# Side-chain replacements in a minibinder against a bacterial pyridoxamine 5'-phosphate oxidase family protein

Target sequence: MAEFFDKIEDKHQRFIEEQPMFFIATACADGRVNLSPKGMDTFKVLSPNRFVYLDLTGSGNETAAHIKKDGRVTVMFNSYTRNPLILRLYGQGHVIRPGHLEFDELSSNFIERSGTRQFISVDVESVQTSCGYAVPLMEISGERDTLEKWATTKGKDGLKEYKKIKNSQSIDGFDTGLNDE

Starting binder, 66 residues: GREELKALLSEVNQAVVYVMDRMFDYEDLFRAGRGVKESDFEDYERLAEILEALKAIQDAIEAALQ

The site on this oxidase family protein combines a helix bearing T146, K149, W150, T153 and K154 with nearby residues including R32, S59, E62, Y162, K166 and I171. The binder's first helix makes most of the contacts, while its second lies near target D145, T146 and K149. All structures and outcomes here are computational predictions, untested by experiment. Each variant is built on the incumbent, the best design so far, and compared with it.

## V to I at position 17

With this replacement, the binder is predicted to bind worse. Binder V17 sits against target W150, T153 and K154, and isoleucine's extra carbon may crowd them, though the variant has no reliable pose to confirm this. Valine stays.

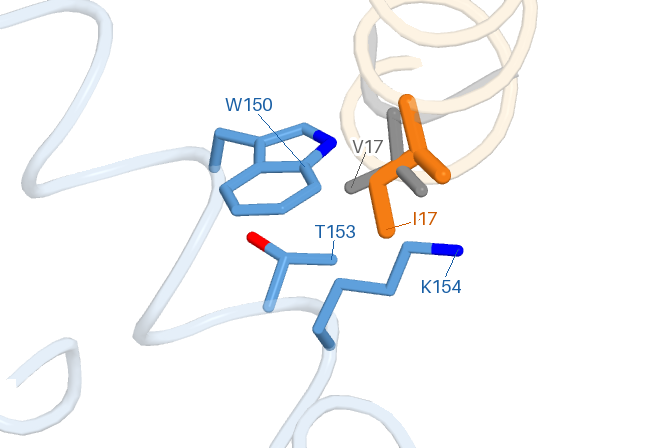
V to I at position 17 beside W150, T153 and K154, with old side chains gray, new ones orange and target residues blue in all close-ups. The close-ups each come from a single predicted structure, whose polar contacts are dashed; the text follows the consensus of the predictions, so the two can differ.

## D to I at position 21, R to H at position 31

Swapped into the incumbent, these replacements impair predicted binding. Binder D21 hydrogen-bonds to target W150 and pairs with K154, while binder R31 pairs with target E62. Isoleucine offers no polar group and histidine is short and mostly neutral, but the variant cannot be placed confidently and either could be responsible. Both are dropped.

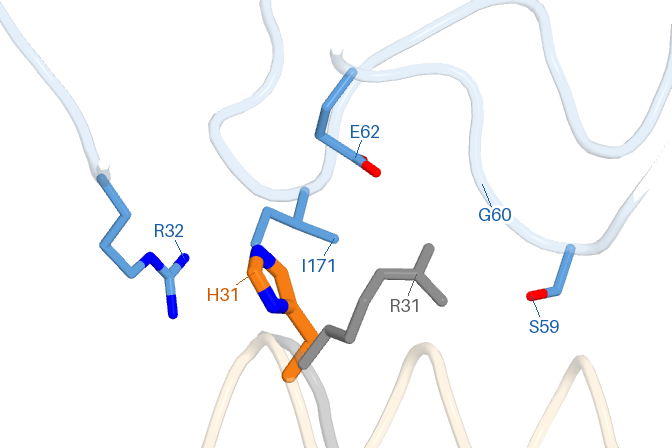
R to H at position 31, overlaid on the earlier design's pose, with target R32, S59, G60, E62 and I171.

## D to M at position 28

Predicted binding improves with methionine here. The binder gives up a salt bridge to target K166 and instead rests against S59, G60 and I171. Covering this uncharged patch apparently outweighs both the ion pair and the contacts lost from binder M20 to target L147 and binder F24 to target Y162. M28 is carried forward.

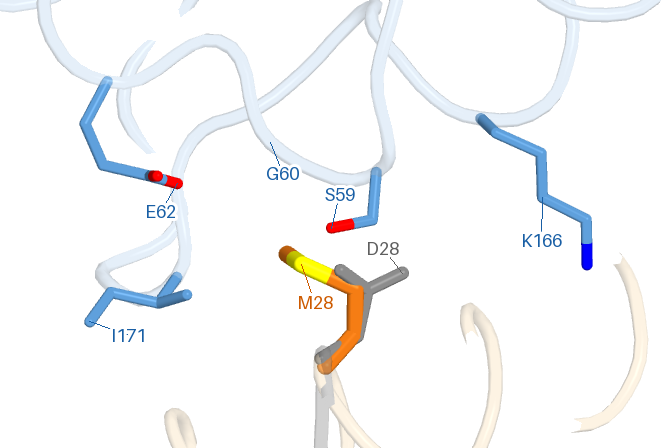
D to M at position 28, with target S59, G60, E62, K166 and I171.

## D to G at position 25

Introduced into the incumbent, glycine is a predicted setback. It removes the remaining salt bridge to target K166 and supplies no steady contact in return. Glycine may also loosen the helix. D25 stays.

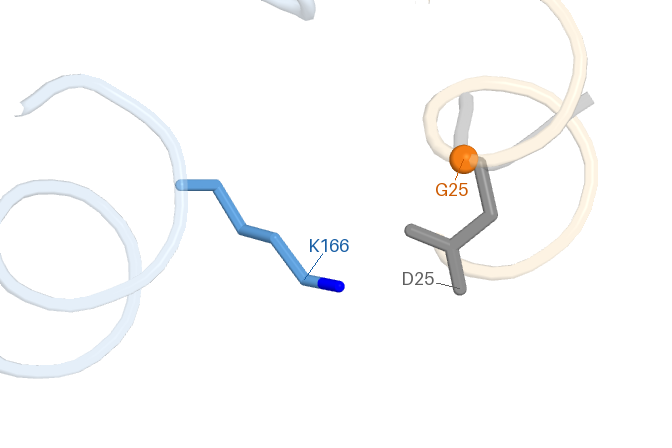
D to G at position 25, with target K166.

## F to A at position 24

This replacement severely undermines the modelled interaction. Binder F24 lies against target S59 and W150, and a methyl group probably leaves that space empty. No credible pose emerges, and phenylalanine is retained.

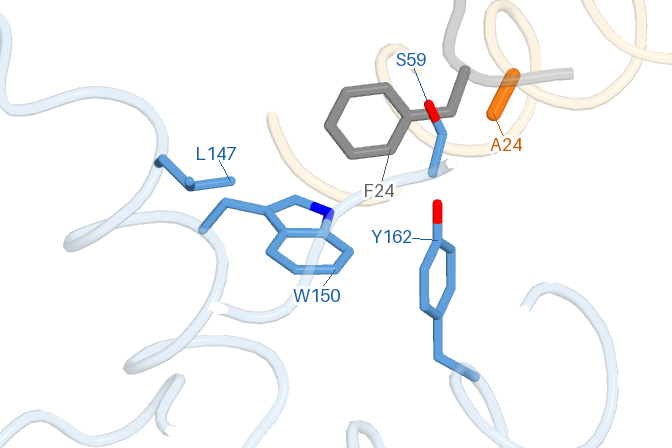
F to A at position 24, with target S59, L147, W150 and Y162.

## N to K at position 13, Q to W at position 58

With these replacements, the binder is expected to bind far better. Binder K13 touches target T153 as asparagine did, while W58 lies against target K149, which glutamine only grazed. Binder F24 regains target Y162 and binder K55 also meets K149, although binder E62 loses its salt bridge to that lysine. An indole covering the lysine's aliphatic stem is a plausible explanation, but neither replacement is tested alone. Both are kept.

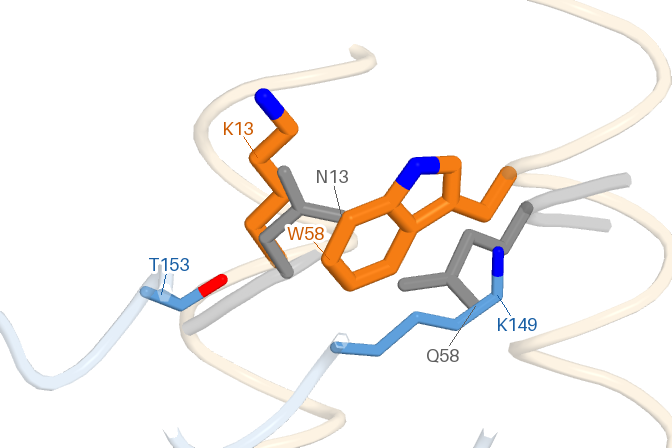
N to K at position 13 and Q to W at position 58, with target K149 and T153.

## V to I at position 17, E to D at position 27, K to A at position 55, W to H at position 58

Together these sharply impair predicted binding. Binder I17 loses target W150, and A55 loses the hydrogen bond and packing with target T146. Binder D27 still bonds to target S59, and H58 meets target K149 with a smaller ring. Isoleucine was unfavorable alone and probably contributes. The incumbent stands.

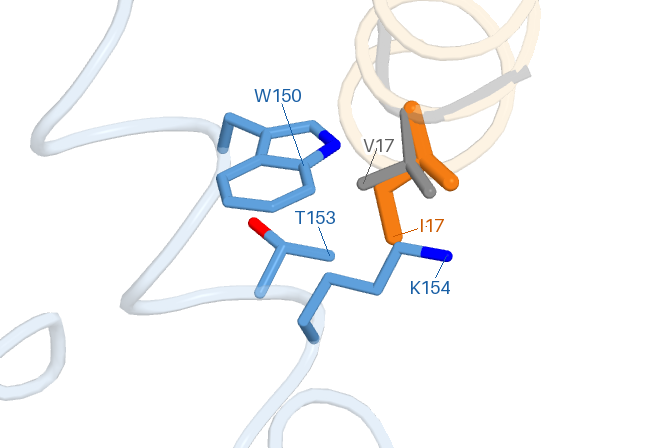
V to I at position 17, with target W150, T153 and K154.

## M to W at position 20, F to V at position 24

Binding would probably be badly compromised by this pair. Binder W20 keeps target W150 but loses T146, and V24 touches only target S59, abandoning W150 and Y162. Moving the aromatic bulk one helical turn does not seem to refill the space. Neither is kept.

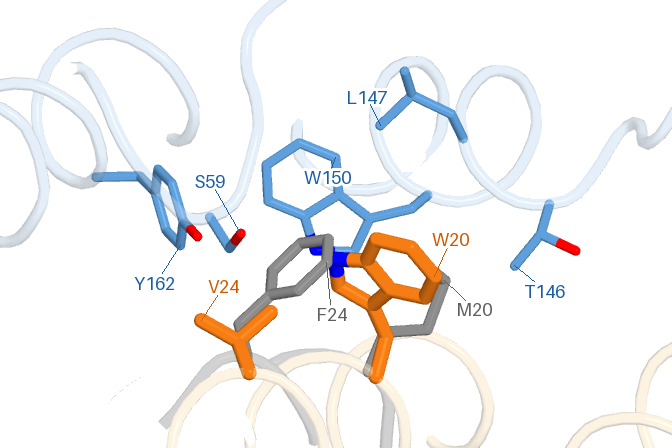
M to W at position 20 and F to V at position 24, with target S59, T146, L147, W150 and Y162.

## E to D at position 27, E to Q at position 38, K to L at position 55, I to L at position 61

This set is a predicted improvement. Binder D27 preserves the hydrogen bond to target S59, and positions 38 and 61 make no steady contact before or after. Binder L55 stays against target T146 but loses the hydrogen bond there and the contact with K149. Removing a positive charge near that lysine may help, though the contacts do not really explain the gain. All four are adopted.

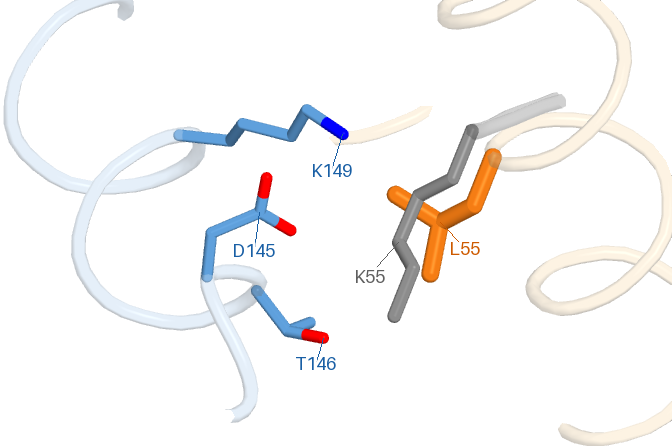
K to L at position 55, with target D145, T146 and K149.

## K to H at position 13, L to Y at position 55

These replacements greatly weaken the modelled interaction. In the incumbent, binder K13 only brushes target T153 and L55 sits against target T146. Rigid rings may fit poorly there, but without a trustworthy pose the cause remains open. Both are discarded.

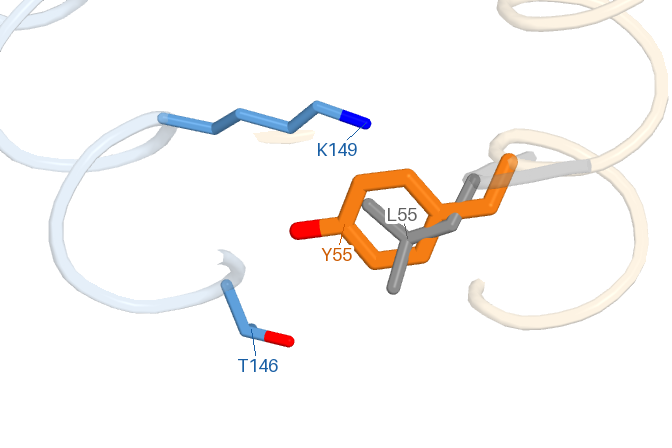
L to Y at position 55, with target T146 and K149.

## V to A at position 17, F to L at position 24

With this pair, the binder is predicted to bind far worse. Binder A17 loses target W150 and K154, L24 no longer reaches target Y162, and M28 loses target S59. The smaller side chains probably leave the center underfilled. The incumbent remains.

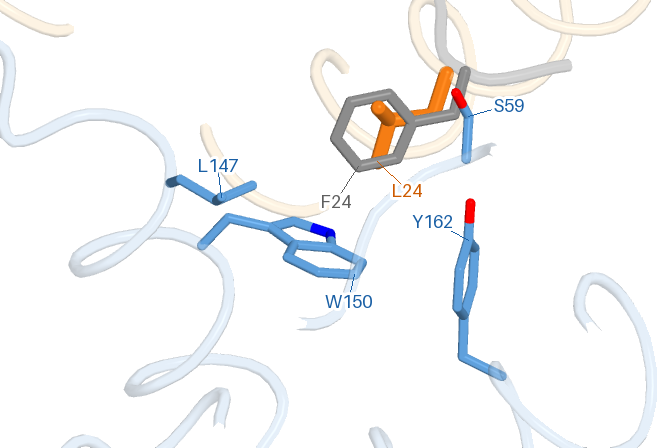
F to L at position 24, with target S59, L147, W150 and Y162.

## F to H at position 24

Swapped in alone, histidine impairs predicted binding. It still lies against target S59 and W150, and exchanges packing on Y162 for a hydrogen bond. That bond apparently cannot compensate for a smaller, more polar ring. F24 stays.

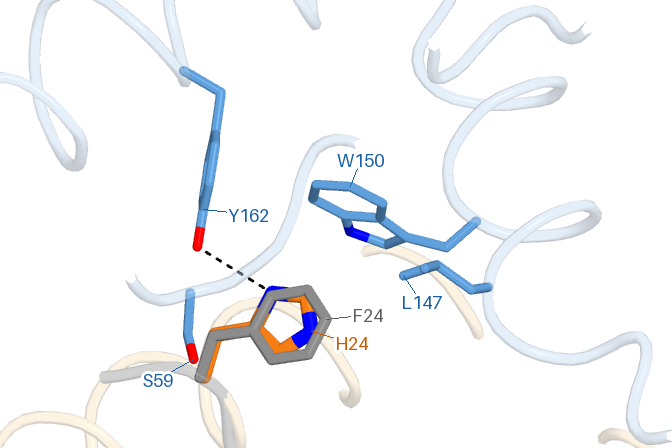
F to H at position 24, with target S59, L147, W150 and Y162.

## M to S at position 20, F to M at position 24, M to S at position 28, G to Q at position 33

Binding would probably suffer greatly from these replacements. Binder M24 keeps phenylalanine's partners, but S20 loses target T146, and S28 loses target I171 and only skims S59. Binder Q33, in the loop, just grazes target R32. Reduced nonpolar surface along the helix is a likely cause, and none is kept.

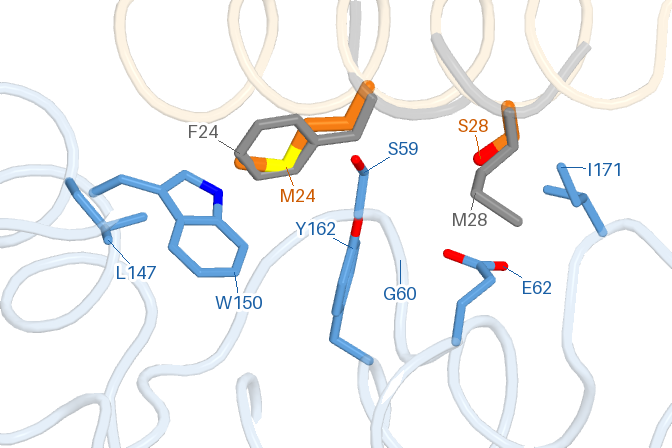
F to M at position 24 and M to S at position 28, with target S59, G60, E62, L147, W150, Y162 and I171.

## V to L at position 16, A to I at position 32

Introduced together, these are a predicted improvement. Binder L16 reaches target W150, where valine made no steady contact. Binder I32 keeps the backbone hydrogen bond to target R32 and adds packing on I171, while binder L55 picks up target K149. Either larger side chain could help by extending the nonpolar contact. Both are carried forward.

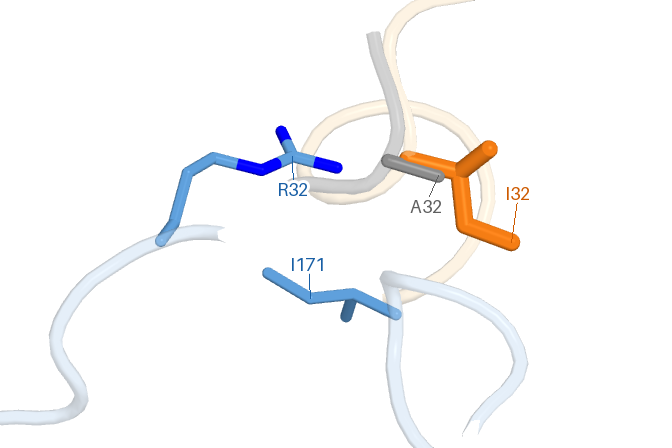
A to I at position 32, with target R32 and I171.

## K to F at position 13, R to Q at position 31

This pair strongly undermines the computed interaction. Binder F13 still touches target T153. Binder Q31 retains the backbone bond to target R32 and contact with I171, but loses the salt bridge to E62. The missing charge is a plausible cause, though phenylalanine may share the blame. Both are dropped.

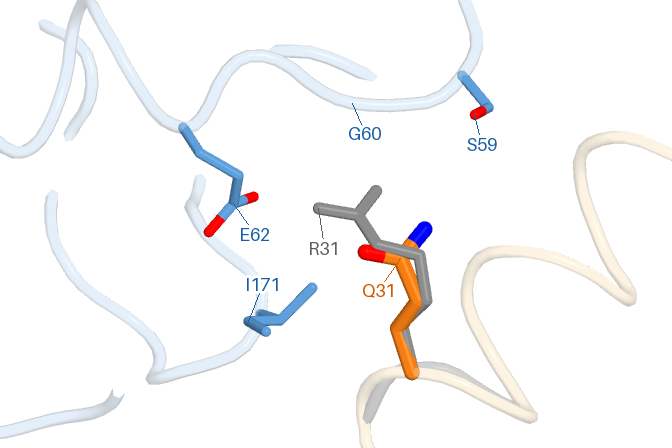
R to Q at position 31, with target S59, G60, E62 and I171.

## F to R at position 24, D to G at position 25, L to A at position 51, D to S at position 59

With these replacements, the binder is expected to bind far worse. Binder R24 leaves target W150 and Y162, lying against G58 and S59 and bonding to the T57 backbone. Binder G25 and S59 forfeit salt bridges to target K166 and K149 respectively, and A51 loses a marginal touch on target T146. Aromatic packing and charge pairing are lost together, and both probably matter. The incumbent stands.

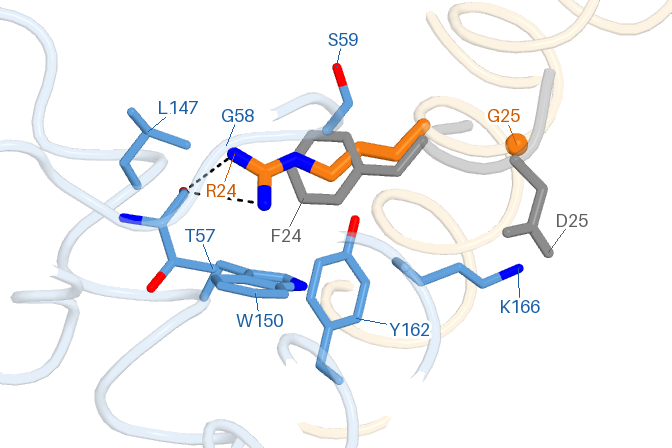
F to R at position 24 and D to G at position 25, with target T57, G58, S59, L147, W150, Y162 and K166.

## The final design and what the target wants

The best design overall: GREELKALLSEVKQALVYVMDRMFDYDMLFRIGRGVKQSDFEDYERLAEILEALLAIWDALEAALQ

It carries K13, L16, D27, M28, I32, Q38, L55, W58 and L61. Its interface is modelled confidently, and it is predicted to bind far better than the starting binder.

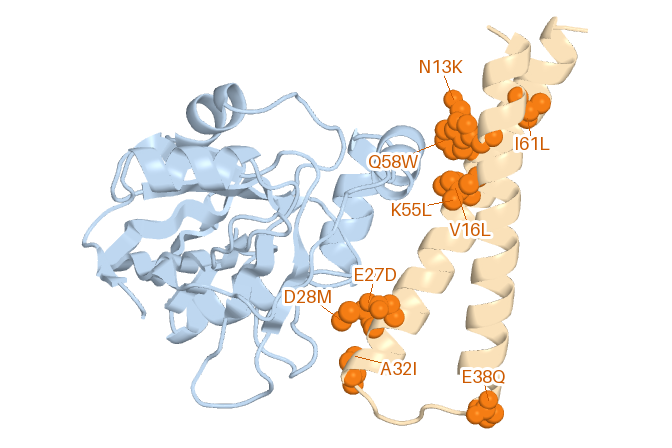
The final complex, with the target pale blue, the binder pale orange and side chains that differ from the start as orange spheres.

The predictions favor a nonpolar face around target W150, formed by binder L16, V17, M20 and F24. Phenylalanine, which also reaches target S59 and Y162, beats every alternative tried at position 24, and valine appears to be the best size at 17. Binder M28 and I32 extend this face to target I171, while L55 and W58 cover target K149, although only M28 is tested in isolation.

Around that face, the predictions favor complementary charges: binder D21, D25 and D59 opposite target K154, K166 and K149, and binder R31 opposite target E62. An acid at binder position 27 supplies a hydrogen bond to target S59. The predictions argue against shrinking the central side chains, putting a polar residue at 24 or glycine at 25, and, less certainly, placing rings at 13 or 55. Position 28 is the exception to the charge pairing, since methionine there is predicted to serve better than a second acid for target K166.